Side-chain replacements in a minibinder against an Actinomycetota thioredoxin domain-containing protein

A histidine at the start of a helix, with tyrosines nearby, marked the site examined on the target, a thioredoxin domain-containing protein from Actinomycetota. Every structure described here was predicted, and every outcome was inferred from those models without measurement.

Target sequence: MRVDSGERANLAFVATDPSTHLTVATMDGAEQTLSQWLTTFNLLVVVIDPYTHESGWIIPTTDRIFAHYEEADVRCAFLVTGNGDGARQYLGKYADRWLVLTDENRELVGSLSLDRLPALIHIGQDGSLVGSAEGWDPPQWRQVLEGVEEAMAWRSRPLLPTSEDPGAFEGTPALT

Starting minibinder, 73 residues: MTAEEKIALLDEYAEKFRSRLSIDGEDPEEVYERVKSADLELKIIILNNVVWKLIKDRELSRDFDRIREELNR

Backbone model:
Amino acid sequence: MRVDSGERANLAFVATDPSTHLTVATMDGAEQTLSQWLTTFNLLVVVIDPYTHESGWIIPTTDRIFAHYEEADVRCAFLVTGNGDGARQYLGKYADRWLVLTDENRELVGSLSLDRLPALIHIGQDGSLVGSAEGWDPPQWRQVLEGVEEAMAWRSRPLLPTSEDPGAFEGTPALT
Amino acid sequence: MTAEEKIALLDEYAEKFRSRLSIDGEDPEEVYERVKSADLELKIIILNNVVWKLIKDRELSRDFDRIREELNR
């Protein structure tokens, strides 16, 4: 809420609450609105641009994060900015393990006002953006995961980064 | 660049590295055939998947950087 209209900052890109009425399909084409995906749990989403190789660098790290929360009351998913065939090809074996959602036309990415991919996004059941980190920046990712654990009222955070994770990188443009 | 020119560029790259197009231990020849039969969008996705899996192969990854520059002209 910006109650002080005289001093509003002019930010280029600031992630925002998504439009929860947007349809978000699984890799296999099953469609639900974002609000329907949020019915039971908050969402923890890693957004992947399959038209770049840079997003791939964080996939093994994402697998470890999702495994850490596998028994937790949070729904973990990849969100891939291609179609289902592209998501399957890009994720390979990881698509067999985790929920994969697609955003072929980047409508959800645009609704979130994301600037850089890959991104880690935590969305509350009420549709609010609870946390976001764009690109791969371990301190920012740890901060988002802290918010996930606070929402669930327990659990230690996974070790992040480890020696097997890549060095930090800014990612690639989300919409170009 | 036309779509046909982009396809030719990507197919040429795939041919150059044909024996090294490995994805998760998959037979490189099967990966190559998948690239050749894919439409333009899927060719781009498959090859980016190869590159991130093989980032330590500096010849393969550096040559793909040139491909990306060409695709964006």

In the starting model, the binder's third helix ran across that histidine, H53, and over target Y51, Q89 and Y90, while its second and fourth helices supplied polar contacts. Each mutant was made from the best design so far, called the reference, and compared with it. The starting design served as the first reference.

(1) R34Q+D65Q scored level with the reference, which was retained. Binder R34, in the second helix, had formed a hydrogen bond with target Q89, which the shorter glutamine only grazed. Position 65, in the fourth helix, brushed target H53 with either side chain. The arginine's hydrogen bond therefore seemed dispensable, at least in this pairing.

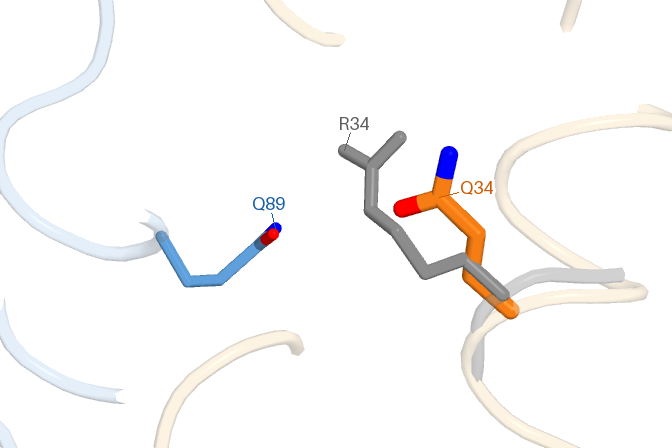
Binder R34Q beside target Q89, with the old side chain in gray, the new one in orange and the target in blue. The close-ups each come from a single predicted structure, whose polar contacts are dashed; the text follows the consensus of the predictions, so the two can differ.

(2) R34G+I44L was predicted to destabilize the complex greatly. Glycine kept no lasting contact with target Q89, whereas leucine at 44, in the third helix, lay against target Y51 as isoleucine had. Glycine may have loosened the second helix, or leucine may have fitted less well, but the effects could not be separated.

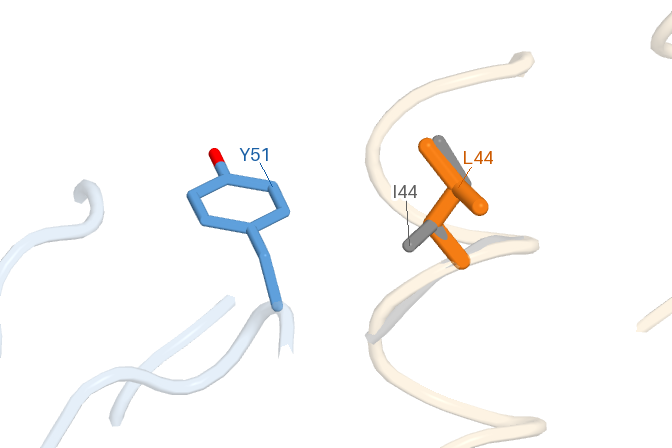
Binder I44L next to target Y51.

(3) I44Y scored far below the reference. Isoleucine had rested on target Y51, but the mutant could not be placed reliably on the target. A plausible inference is that this position had too little room for an aromatic ring.

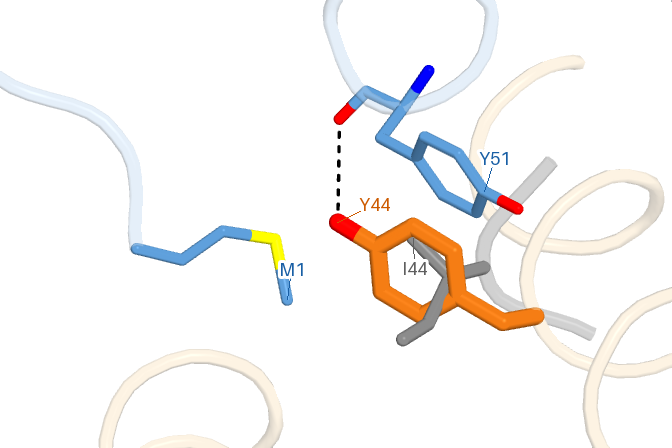
Binder I44Y with target M1 and Y51.

(4) With I45A+N49F, both in the third helix, the modelled interaction became much weaker. Binder I45 had nestled among target P50, Y51, G86 and Y90, while N49 had touched Y90 and hydrogen-bonded to the Q89 backbone. The mutant's position on the target was uncertain. It had given up both nonpolar bulk and a polar amide, and either loss could have contributed.

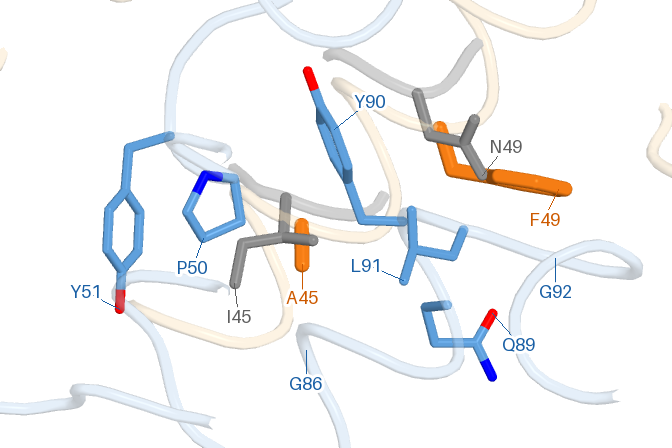
Binder I45A+N49F among target P50, Y51, G86, Q89, Y90, L91 and G92.

(5) F64T was predicted to bind far more weakly. The phenylalanine, in the fourth helix, had only skimmed target H53, yet with threonine no dependable binding arrangement emerged. So small a contact hardly explained the result. A large nonpolar side chain may have been needed to support the binder's own helices, a job poorly suited to small, β-branched threonine.

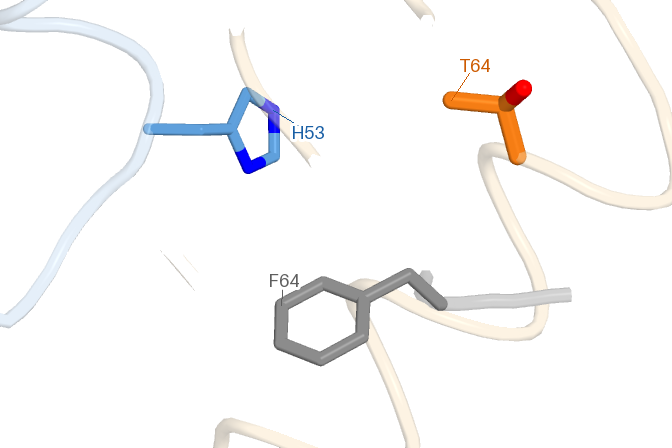
Binder F64T near target H53, with the mutant superimposed on the reference pose.

(6) E41L also fell far below the reference in score. Glutamate and leucine at this third-helix position both lay against target Y51, so the contacts did not account for the loss.

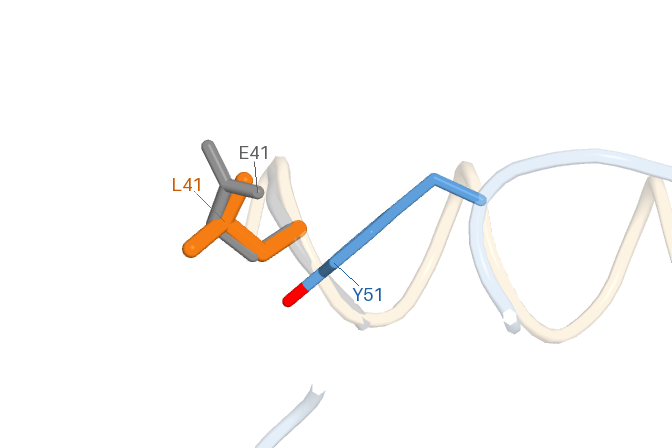
Binder E41L beside target Y51.

(7) A large destabilization was predicted for R34Y+R68L. The replacements removed the arginines that had hydrogen-bonded to target Q89 and, from the fourth helix, formed a salt bridge with target E54. The model gave no trustworthy placement of the mutant. Leucine cannot pair with a carboxylate, but its share of the loss was not isolated.

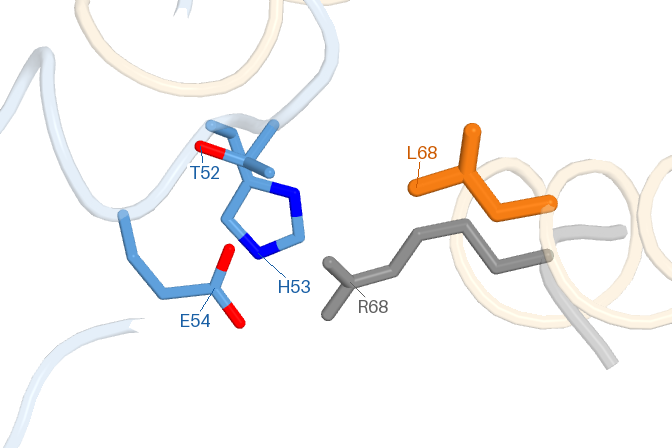
Binder R68L with target T52, H53 and E54.

(8) W52P made the modelled interaction much weaker. The tryptophan, in the third helix, had spread over target H53, G56, I59, P60 and Y90, whereas proline reached only H53. Since glycine has no side chain, target G56 probably left a hollow suited to the broad indole ring. Proline could not fill such a space and may also have distorted the helix.

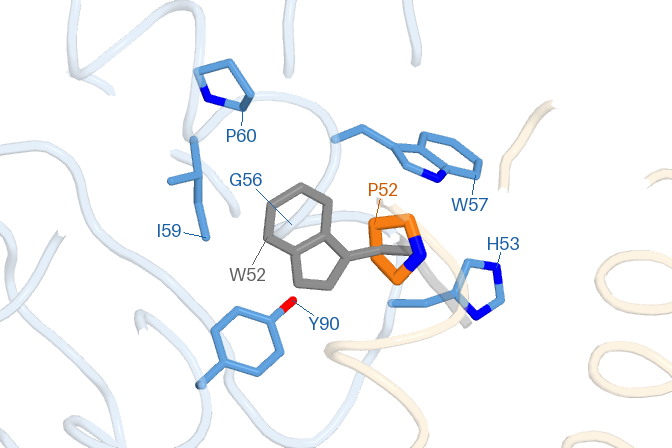
Binder W52P facing target H53, G56, W57, I59, P60 and Y90.

(9) R34L scored far below the reference. Leucine could not reproduce the arginine's hydrogen bond to target Q89, and the binder's placement became unreliable. Given that glutamine had been tolerated in the first mutant, position 34 appeared to favor a long polar side chain, even without that bond.

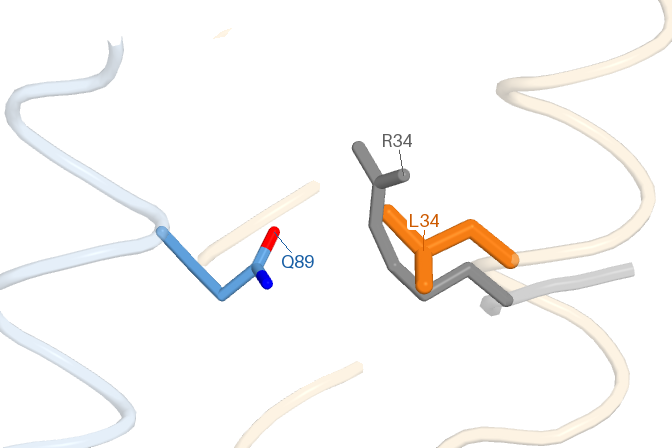
Binder R34L beside target Q89.

(10) I45A alone was predicted to bind much more weakly. Alanine still touched target G86 but no longer reached P50, Y51 or Y90. This suggested that isoleucine's bulk was needed to fill the nonpolar space between those rings, and that its removal could by itself have produced a loss like that of the fourth mutant.

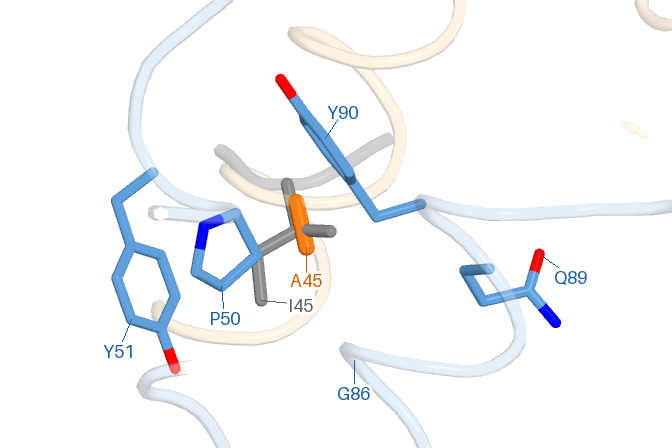
Binder I45A among target P50, Y51, G86, Q89 and Y90.

(11) I23L+N49S was predicted to stabilize the complex and became the reference. Binder position 23, in a loop, had no persistent target contact before or after. Serine at 49 stayed against target Y90 but gave up the hydrogen bond to the Q89 backbone, while binder W52 gained one to the Y90 backbone. The smaller residue may have let the tryptophan settle more favorably, although neither replacement was tested alone.

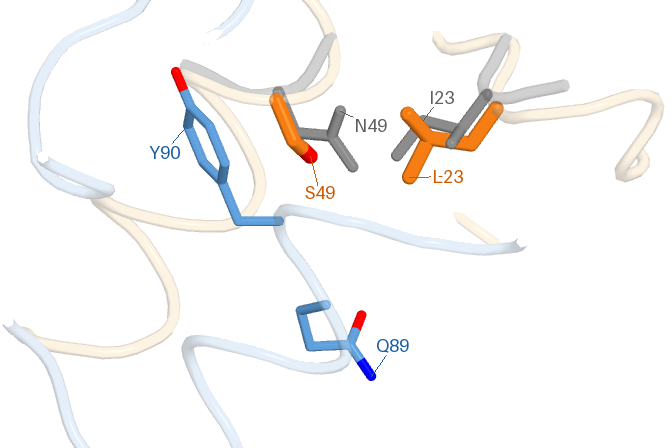
Binder I23L+N49S, shown with target Q89 and Y90.

(12) I46V scored below the new reference and was not kept. Both side chains, on the third helix, leaned on target Q89. Valine is one carbon smaller and may have covered the glutamine less fully, though the contact itself persisted.

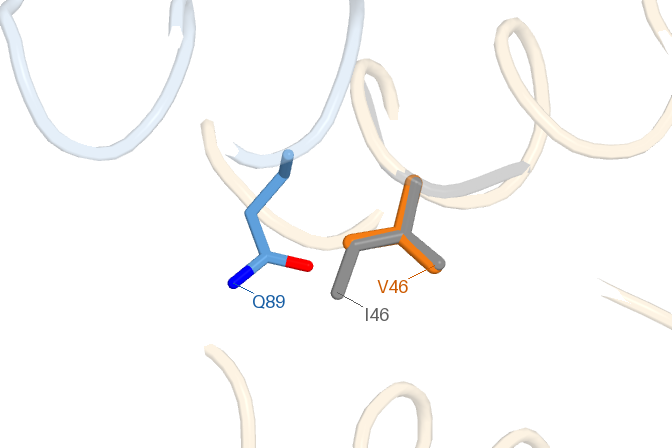
Binder I46V next to target Q89.

(13) E41F left predicted binding essentially unchanged, and the reference stood. In this background the glutamate both touched and hydrogen-bonded to target Y51. Phenylalanine kept only the packing, and binder R68 also lost a hydrogen bond to target H53. Contact between aromatic rings may have compensated in a way that leucine could not, although E41L had been tested on a different reference.

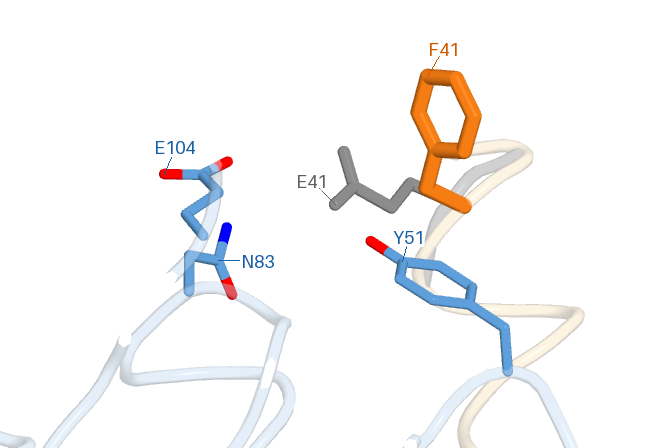
Binder E41F with target Y51, N83 and E104.

(14) The modelled interaction grew stronger with I55P, which was carried forward. Isoleucine, in the loop after the third helix, had rested on target W57, whereas proline made no regular contact with the target. The contacts thus offered no explanation. Proline restricts the backbone and might have held the loop in a favorable shape.

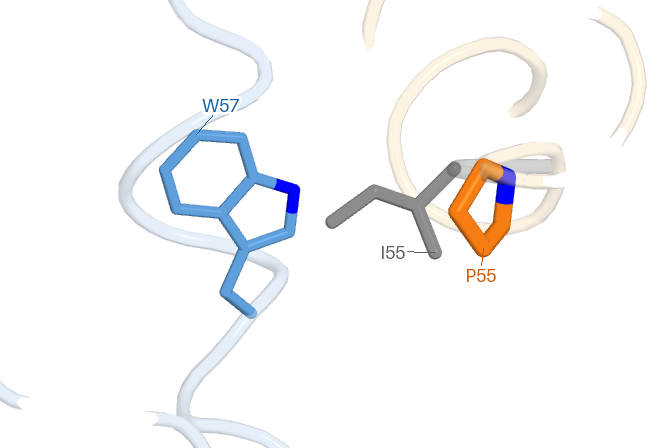
Binder I55P near target W57.

(15) W52P+R68Y was predicted to destabilize the complex severely. Proline touched target H53, G56 and W57, but lost the tryptophan's reach to I59, P60 and Y90. Tyrosine at 68 hydrogen-bonded to the backbone of target Y51, in place of arginine's bond to H53 and salt bridge with E54. The earlier result for W52P suggested that proline could suffice for the loss, leaving the effect of R68Y unresolved.

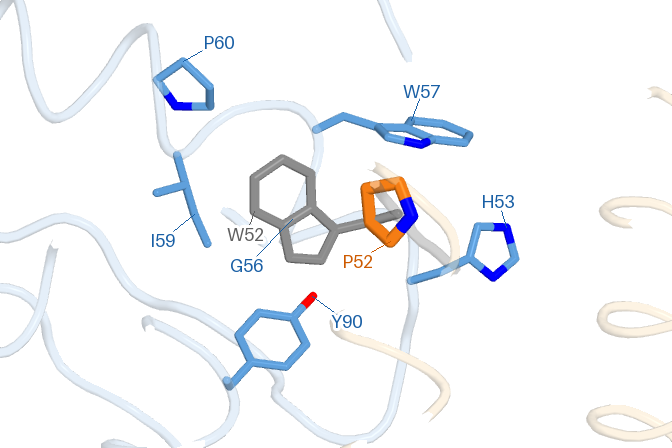
Binder W52P amid target H53, G56, W57, I59, P60 and Y90.

(16) N48L scored far below the reference. Leucine preserved this third-helix position's packing against target Y51, T52 and H53, but could not make asparagine's hydrogen bonds to the Y51 and H53 backbone. Elsewhere, binder I44 left target Y51, and binder S49 exchanged its contact with Y90 for a hydrogen bond to the Q89 backbone. Binder D24 also met target K93, and binder D65 hydrogen-bonded to H53. Because leucine and asparagine are similar in size, the amide's bonds probably mattered most, perhaps by fixing the helix's position.

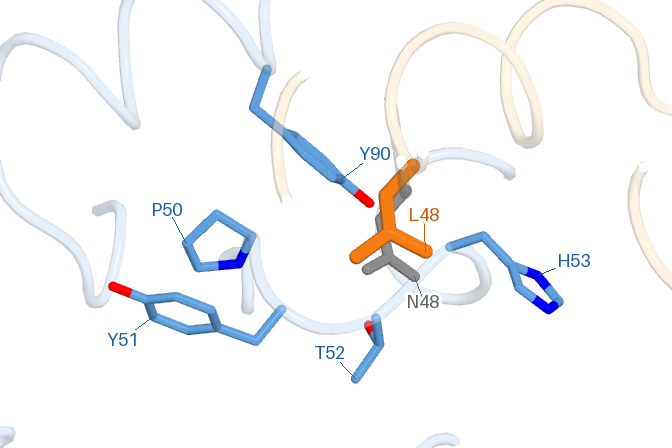
Binder N48L with target P50, Y51, T52, H53 and Y90.

(17) F64M was predicted to bind more tightly and replaced the reference. Methionine settled against target H53, which phenylalanine had only grazed. Neighboring binder D65 gained a hydrogen bond to H53, although it also came close to the like charge of target E54. Unlike threonine, methionine is long, flexible and nonpolar, so it may have kept the support that phenylalanine gave while adapting better to the histidine.

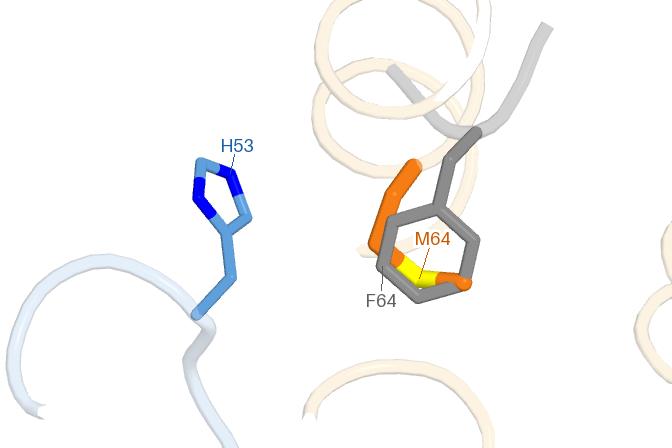
Binder F64M beside target H53.

The best design overall carried I23L+N49S+I55P+F64M. It scored far above the starting design, and its interface was predicted with confidence.

Final sequence: MTAEEKIALLDEYAEKFRSRLSLDGEDPEEVYERVKSADLELKIIILNSVVWKLPKDRELSRDMDRIREELNR

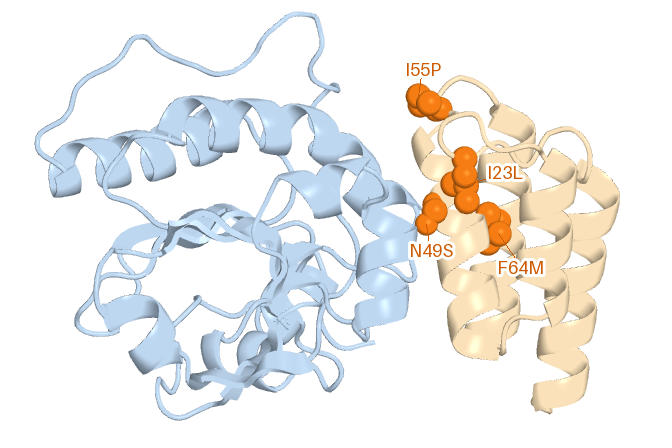
The whole final complex, with the target in pale blue, the binder in pale orange and the side chains that differ from the start as orange spheres.

Taken together, the predictions favored a helix anchored by binder positions 45, 48 and 52. Position 45 called for a bulky aliphatic side chain between target P50, Y51 and Y90, and position 48 for an amide able to bond to the backbone of target Y51 and H53. Position 52 suited a large aromatic ring lying over target G56 and reaching I59, P60 and Y90, although proline was the only alternative tried.

Around these anchors, the models preferred isoleucine at binder positions 44 and 46, a long polar residue at 34, and glutamate or phenylalanine at 41. They also favored proline in the loop at 55, methionine at 64 against target H53, and serine at 49 together with leucine at 23. Binder R68 kept its salt bridge with target E54, but its contribution was never isolated. The replacements to avoid, on these predictions, were smaller residues at 45 or 46, threonine at 64, tyrosine at 44, proline within the helix at 52, and leucine in place of the polar side chains at 34, 41 or 48.